# Exploring a nanobody interface with a DUF6973 protein

The target is a DUF6973 domain-containing protein from Dokdonia.

Target sequence: MNVWAVVKSMDFKQLWSLFWLSARHPRFVIPTIRGTRKTVAICNKHYGKKQHLNGPENAFRHALWNMLIVHLSVRRGLPLQRSLAWAKRFTDLHEDFSPNAPLERAMDLHNNRVGRDLITSLCGQDEEQLVTQLLEMVPLSRKRTSLKEIQPCDTILVHLE

Starting nanobody, numbered sequentially along the chain: QVQLVETGGGLVQAGGSLRLSCVASGGLSGVVVVGWFRQAPGKERDFVAGILLRSNLTYYQDSVKGRFTISRDNAKNTVYLQMNSLKPEDTAVYYCKAVKRKSDNSYKLDEVWGRGTLVTVSS

In silico complex, binder last:
């Protein structure tokens, strides 16, 4: 992900929201940038452009993104619960900036949460182990075609195809 | 090469129990995920339960939580699906899926399906 291309595409409200969020939580900025860069690199290596469609590859990308933001924040000494809250706030803001249909948004929010739930279970593992565990979940992902099918209690990845 | 054979299907009355077995003839070495899927007549194959063999994390479809249990026996190279309190809606062909890493240095995954075993739940 090219940070400057994203910034250039944002309107004033989006830039103001991003600035204020970052200014209020400066210790999370570096782990978020590093987590995002690592997520892009891993997904480009494994999936290329498929990660930007609505398949299991996109589900993996959203979950990994949240996992790595939290993982790197905790490694910098930030508390786990605050790191989970930050990852949620930041990735929710990203989804608010995205021009997605309601079903696509619900899918992305769900997969973001699955990543945050999984890192809680796998706390203490290194990055390679975390990536491997998430890759193992991709073959179990479920296709969903409606908002009602995306359940808050589900713990597996979902996709639209 | 791993090959999967499902056993334990059959006809059972509602409220009854069955235990499905998925035997990996090439062994479970290198297998990282085993899942059970089912396909009811006229429907797409759907996830039922899964186990990540390295972490022992288990996952279930909401409609089977509390009734079905996935487990494994490494000595027998077998993954089980214990199905209790069966309902007519559980009638389907049940498939075992195993996911194996292609090599130690690869994120690439090979998927293998079993031939399936029919479960019929009568009212």
């Amino acid at each position: 992900m090219n940070v400057w291309a994203v910034v250039k595409s944002m309107d004033f409200k989006q830039l103001w929201s991003l600035f204020w969020l970052s200014a209020r939580h400066p210790r999370f900025v570096i782990p978020t940038i590093r987590g995002t860069r690592k997520t892009v690199a891993i997904c480009n290596k494994h999936y290329g452009k498929k990660q930007h469609l609505n398949g299991p590859e996109n589900a993996f990308r959203h979950a990994l993104w949240n996992m790595l933001i939290v993982h790197l924040s905790v490694r910098r000494g930030l508390p786990l619960q605050r790191s989970l809250a930050w990852a949620k706030r930041f990735t929710d803001l990203h989804e608010d900036f995205s021009p997605n249909a309601p079903l696509e948004r619900a899918m992305d929010l769900h997969n973001n949460r699955v990543g945050r739930d999984l890192i809680t279970s796998l706390c203490g593992q290194d990055e390679e182990q975390l990536v491997t565990q998430l890759l193992e979940m991709v073959p179990l992902s479920r296709k969903r075609t409606s908002l009602k099918e995306i359940q808050p209690c589900d713990t597996i990845l979902v996709h639209l195809e | 090469q791993v090959q999967l054979v499902e056993t334990g299907g059959g006809l059972v009355q509602a409220g009854g129990s069955l235990r499905l077995s998925c035997v990996a003839s090439g062994g479970l070495s290198g297998v990282v995920v085993v899942g059970w899927f089912r396909q009811a007549p006229g429907k797409e194959r759907d996830f039922v339960a899964g186990i990540l063999l390295r972490s022992n994390l288990t996952y279930y479809q909401d409609s089977v939580k509390g009734r079905f249990t996935i487990s494994r026996d490494n000595a027998k190279n077998t993954v089980y699906l214990q199905m209790n309190s069966l309902k007519p809606e559980d009638t389907a062909v049940y498939y075992c899926k195993a996911v194996k890493r292609k090599s130690d240095n690869s994120y690439k995954l090979d998927e293998v399906w079993g031939r399936g075993t029919l479960v019929t739940v009568s009212s």

All structures and binding effects described here are computed predictions, not measurements.

## 1. S55Y

The binder's S55, in CDR2, hydrogen-bonds to target Q133. Can tyrosine, which also carries a hydroxyl, stand in for it?

Predicted affinity decreases sharply, and the variant has no reliable binding pose. Tyrosine holds its hydroxyl much farther from the backbone, so it probably cannot reproduce serine's short-range bond.

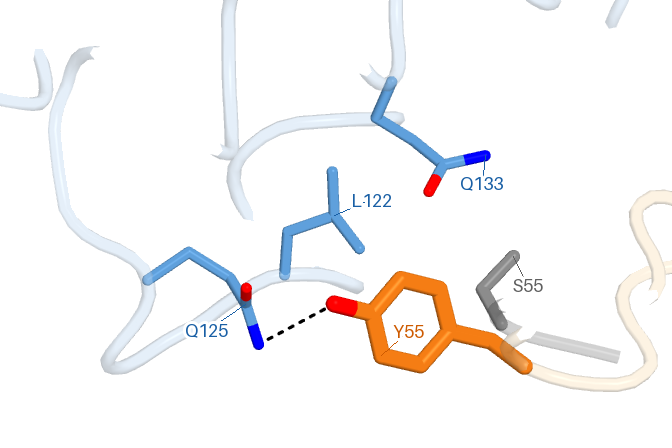
S55Y near target L122, Q125 and Q133, with the old side chain gray, the new one orange and target residues blue. These views use one predicted model apiece and draw its polar contacts as dashes; only those that persist from model to model count as bonds in the text.

## 2. G50Q, S55A, E111D

Besides S55 with its bond to Q133, this variant changes G50 in CDR2, which grazes target L140, and E111 in CDR3, which grazes target P139. How do the three replacements fare together?

They bring a large decrease in predicted affinity, with no dependable pose. Alanine lacks the hydroxyl for Q133 and glutamine may crowd L140, but their effects cannot be separated.

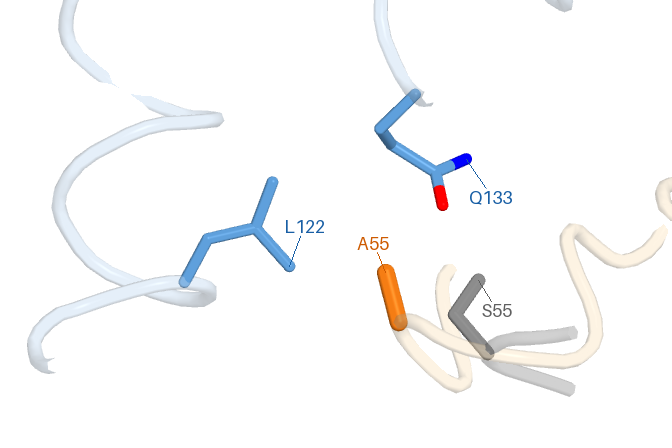
S55A beside target L122 and Q133.

## 3. L52F, L109M, E111G

L52 in CDR2 rests against target E136, while CDR3's L109 and, more lightly, E111 meet target P139. What follows from reshaping both contacts?

Predicted affinity decreases steeply, and the binder's placement becomes uncertain. A rigid ring may fit poorly at position 52, though the CDR3 replacements could also be responsible.

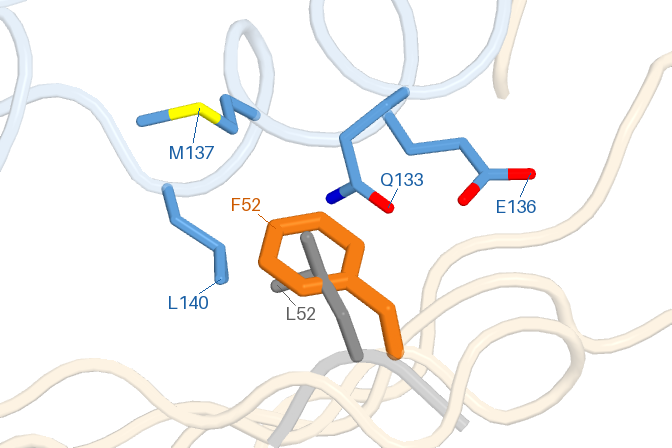
L52F among target Q133, E136, M137 and L140.

## 4. K97P

K97 in CDR3 hydrogen-bonds to the backbone of target P139. Is proline a workable substitute?

The decrease in predicted affinity is large, and no convincing complex forms. Proline cannot donate that bond and may also distort the base of CDR3.

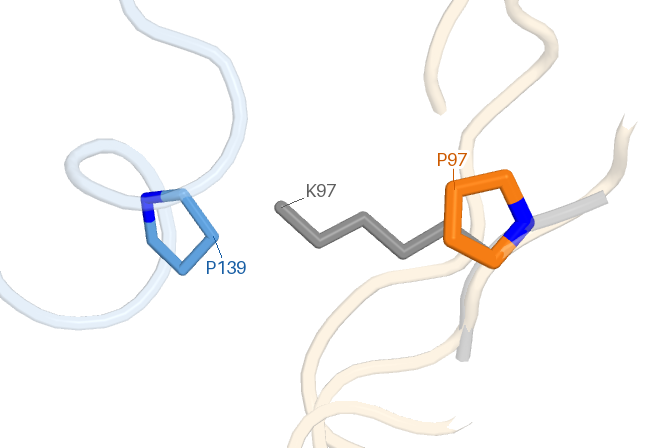
K97P by target P139, overlaid on the earlier design's pose.

## 5. V32I, L52F, R54Y, K97R

V32 in CDR1 and L52 both touch target E136. R54 in CDR2 skims target T132, Q133 and E136, and K97 bonds to P139. What do larger side chains do here?

Predicted affinity decreases greatly, leaving the pose unresolved. Added bulk around E136 is a plausible cause, as is losing R54's positive charge near that acid.

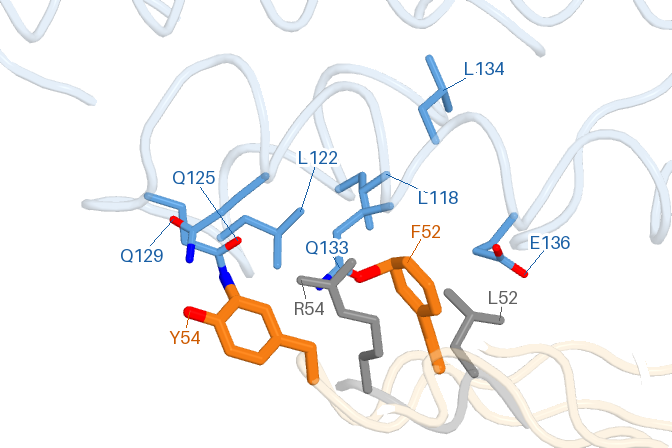
L52F and R54Y with target residues including Q129, Q133 and E136.

## 6. Y107G

Y107 in CDR3 lies against target H46 and L135. What happens without its side chain?

A steep decrease in predicted affinity follows, with no trustworthy pose. This design appears to depend on the ring's contacts, or on the loop shape that tyrosine supports.

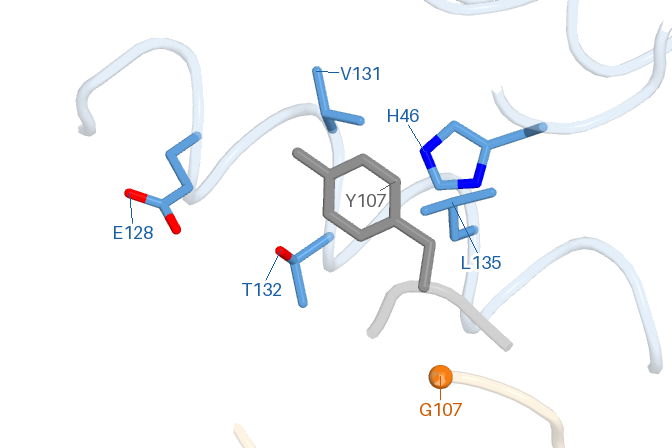
Y107G near target H46, T132 and L135.

## 7. V32K, V33W, S55N

The CDR1 valines both touch target E136, V33 also reaches target L140, and S55 bonds to Q133. How does the target receive lysine, tryptophan and asparagine?

Predicted affinity decreases markedly, and the variant finds no clear position. Lysine could in principle pair with E136, but tryptophan may be too large beside it, and asparagine may not replace serine's bond.

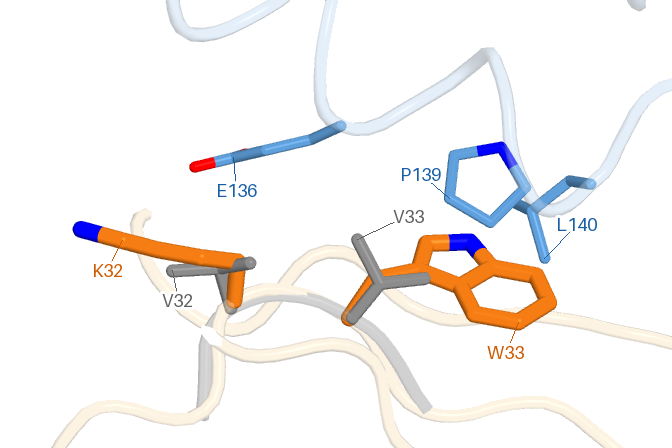
V33W and V32K by target E136, P139 and L140, overlaid on the earlier design's pose.

## 8. L52I

Isoleucine has the same size and hydrophobicity as L52, which contacts target E136. Does the position of a branch matter?

Predicted affinity decreases, less drastically than in earlier variants, and the pose is again doubtful. Isoleucine branches closer to the backbone, which suggests that this site is sensitive to shape.

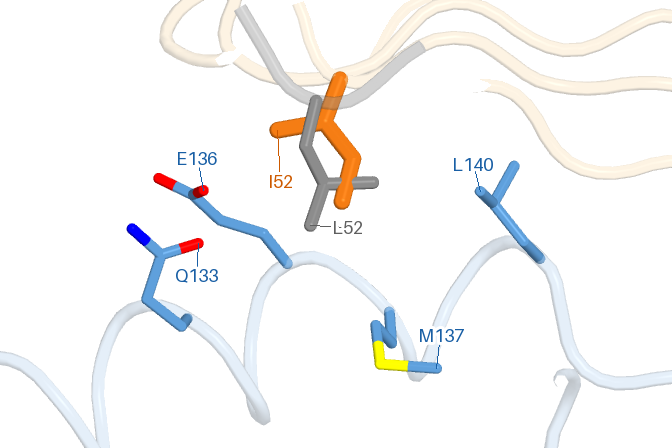
L52I among target Q133, E136, M137 and L140.

## 9. V33N, L52W, L57F, Y107Q

V33 and L52 share target E136, L57 in CDR2 just reaches target L118, and Y107 meets target H46 and L135. What comes of two new polar side chains and two new rings?

The result is a large decrease in predicted affinity and no credible pose. Replacing L52 or Y107 alone has already been costly, so this variant says little about V33N or L57F.

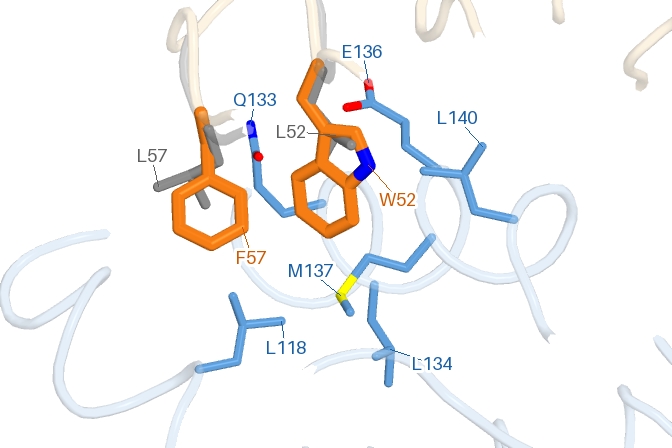
L52W and L57F near target L118, Q133 and E136, overlaid on the earlier design's pose.

## 10. V32P, R54K, S55D

V32 contacts target E136, R54 brushes the same helix, and S55 bonds to Q133. Can proline, lysine and aspartate take over?

Predicted affinity decreases heavily, and the model settles on no pose. Proline may bend CDR1, and aspartate adds negative charge near an acidic residue, but neither is tested alone.

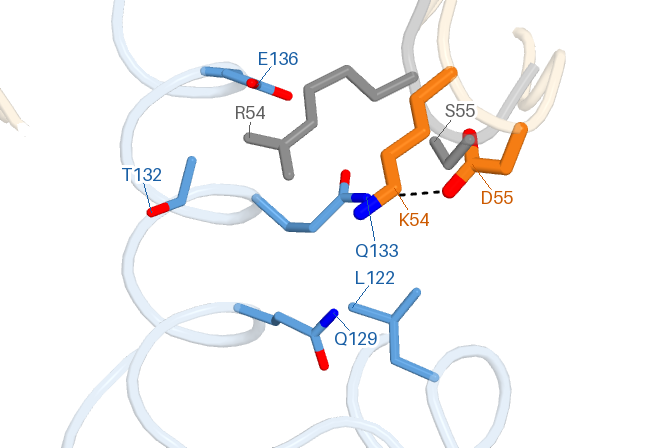
R54K and S55D near target T132, Q133 and E136.

## 11. V33S

V33 sits against target E136 and L140. What does a smaller, polar side chain do there?

Predicted affinity increases greatly, and this variant becomes the running best. S33 still touches E136 and now hydrogen-bonds to its backbone. Elsewhere, binder F37 meets target L140, L52 reaches Q133, and binder Q61 bonds to target R142. Serine probably supplies a partner for a backbone carbonyl while letting the surfaces settle closer.

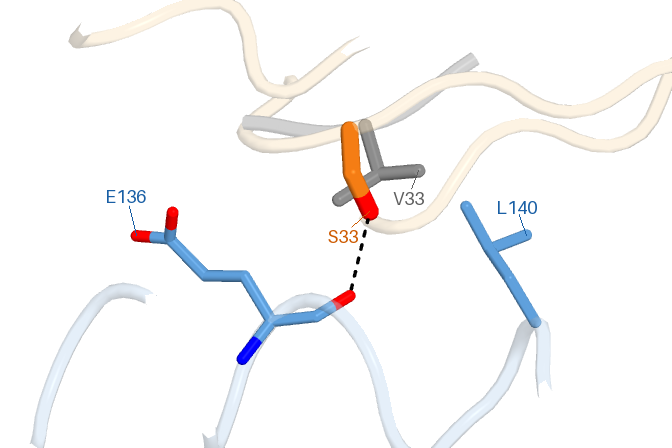
V33S beside target E136 and L140.

## 12. L57F, V99A, L109F

With S33 in place, L57 lightly touches target L118, S121 and L122. In CDR3, V99 contacts target P139 and L140, and L109 contacts P139. How do two rings and a shortened side chain fare?

Predicted affinity increases, and all three replacements join the running best. F57 lies firmly against L118, S121 and L122, F109 spans target L135 and P139, and A99 keeps only P139. S33 keeps its hydrogen bond but shifts its packing from E136 to L140. The Q61 bond is lost, as is a salt bridge from binder E44 to target K143. Fuller coverage of hydrophobic surface likely outweighs these losses, though no single replacement can be credited.

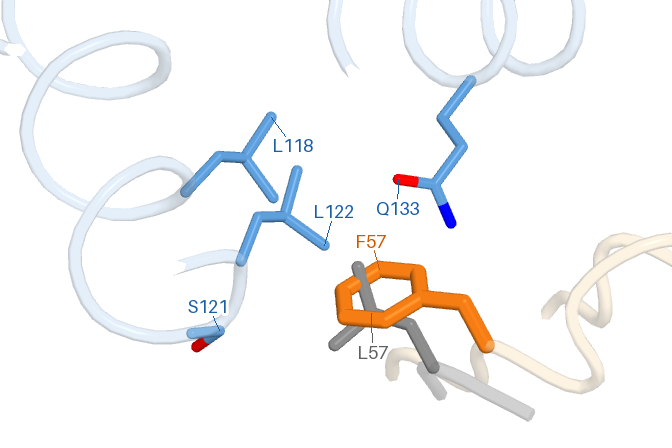
L57F with target L118, S121, L122 and Q133.

## 13. V34I, L52Y, K97F, F109L

V34 in CDR1 grazes target L140, and L52 now contacts target Q133, E136 and M137. K97 bonds to P139, while F109 covers L135 and P139. What does this rearrangement do?

Predicted affinity decreases sharply, and no reliable pose remains, so the running best stands. Phenylalanine cannot make K97's bond, and tyrosine may overfill position 52.

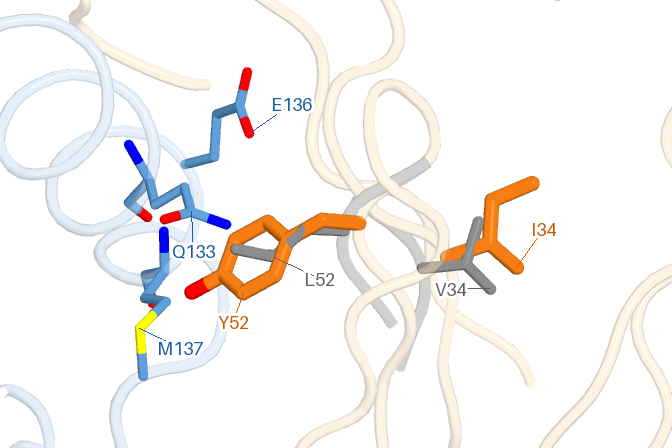
L52Y and V34I near target Q133, E136 and M137, overlaid on the earlier design's pose.

## 14. V32A, N105G, Y107G

V32 touches target E136, and N105 in CDR3 has no lasting target contact. Y107 meets target H46, T132 and L135 and hydrogen-bonds to T132. What does trimming all three do?

Predicted affinity is essentially unchanged, and the replacements are not kept. A32 retains E136, neither glycine holds a contact, and F109 gains one with E136. Y107G was very costly in the starting design, so the replacements adopted since, or its two companions here, may compensate.

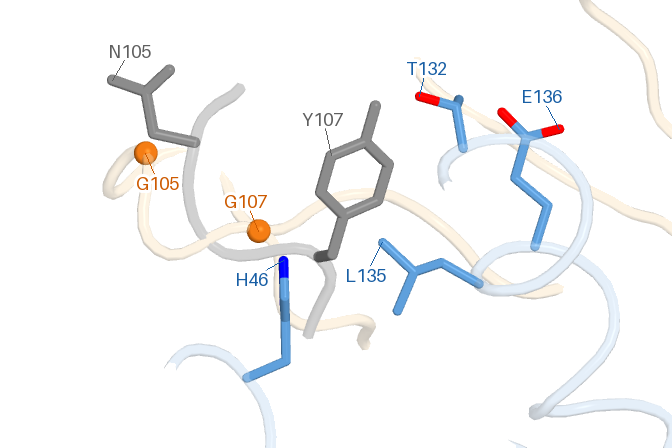
Y107G and N105G with target H46, T132, L135 and E136.

## 15. S33Q, G35L, F57Y, A99S

S33 bonds to the backbone of target E136, and G35 in CDR1 skims target L140. F57 covers target L118, S121 and L122, and A99 touches P139. What follows from enlarging each?

There is a large decrease in predicted affinity, and the pose becomes uncertain. Glutamine and leucine may crowd E136 and L140, while the new hydroxyls face largely nonpolar surfaces.

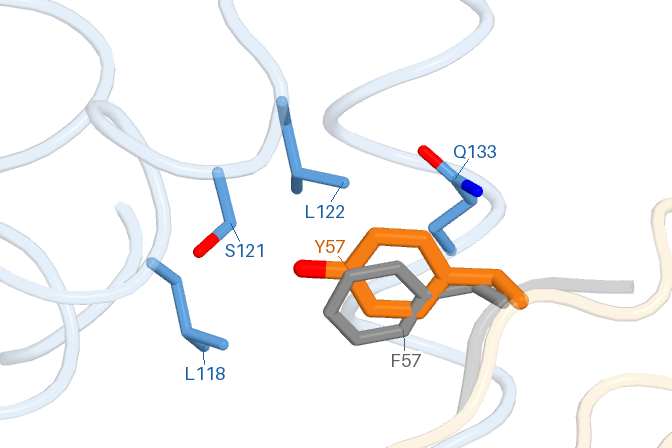
F57Y by target L118, S121 and L122, overlaid on the earlier design's pose.

## 16. V32A, R101P, S103Y, K108E

V32 touches target E136. In CDR3, R101 and S103 make no persistent target contact, and K108 only brushes target H46. What does this set, including a charge reversal, do?

Predicted affinity increases, and all four replacements are kept. E108 forms a salt bridge with target K50, and Y107 gains target I42, Y47 and F60. A32 keeps E136, while P101 and Y103 stay clear of the target. Complementary charge is a likely contributor, and proline may help shape the loop, but neither effect is isolated.

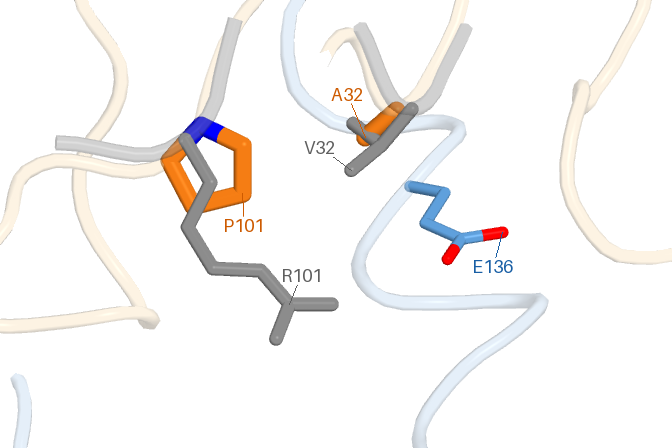
V32A and R101P, with target E136.

## What this target favors

The last variant is the best overall, with predicted affinity far above the start. It carries V32A, V33S, L57F, V99A, R101P, S103Y, K108E and L109F.

Final sequence: QVQLVETGGGLVQAGGSLRLSCVASGGLSGVASVGWFRQAPGKERDFVAGILLRSNFTYYQDSVKGRFTISRDNAKNTVYLQMNSLKPEDTAVYYCKAAKPKYDNSYEFDEVWGRGTLVTVSS

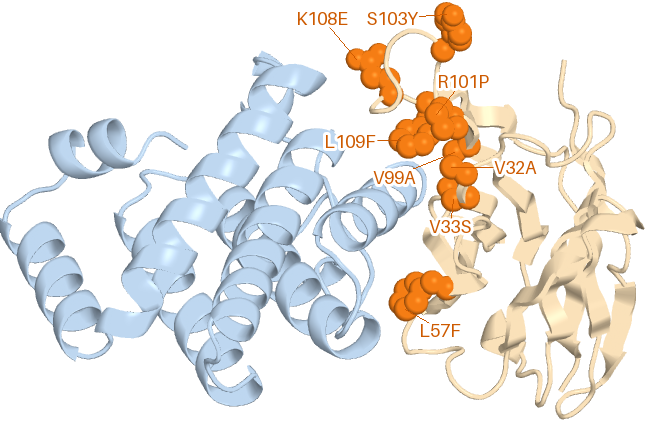
The final complex, with the target pale blue, the binder pale orange and side chains that differ from the start as orange spheres.

The predicted interface centers on target Q133 to L140, where a helix runs into a loop. Here the predictions favor serine at binder position 33 for the E136 backbone, leucine at 52, serine at 55 for Q133, and lysine at 97 for the P139 backbone. Binder F37 and F47 cover L140.

Around this center, the predictions favor aromatic rings on hydrophobic patches, although the evidence comes from grouped replacements. Binder F57 covers target L118 and L122, and F109 covers L135 and P139. Y107 reaches the surface around target H46, but its importance depends on the rest of the design. Opposite charges complete the model, pairing binder E108 with target K50, binder R54 with target E136, and binder D46 with target R142 and R144.

The predictions argue against tyrosine at 55, proline at 97 and even isoleucine at 52. Less certainly, they disfavor bulky side chains at 32, 33 and 52, where the binder already lies close to E136.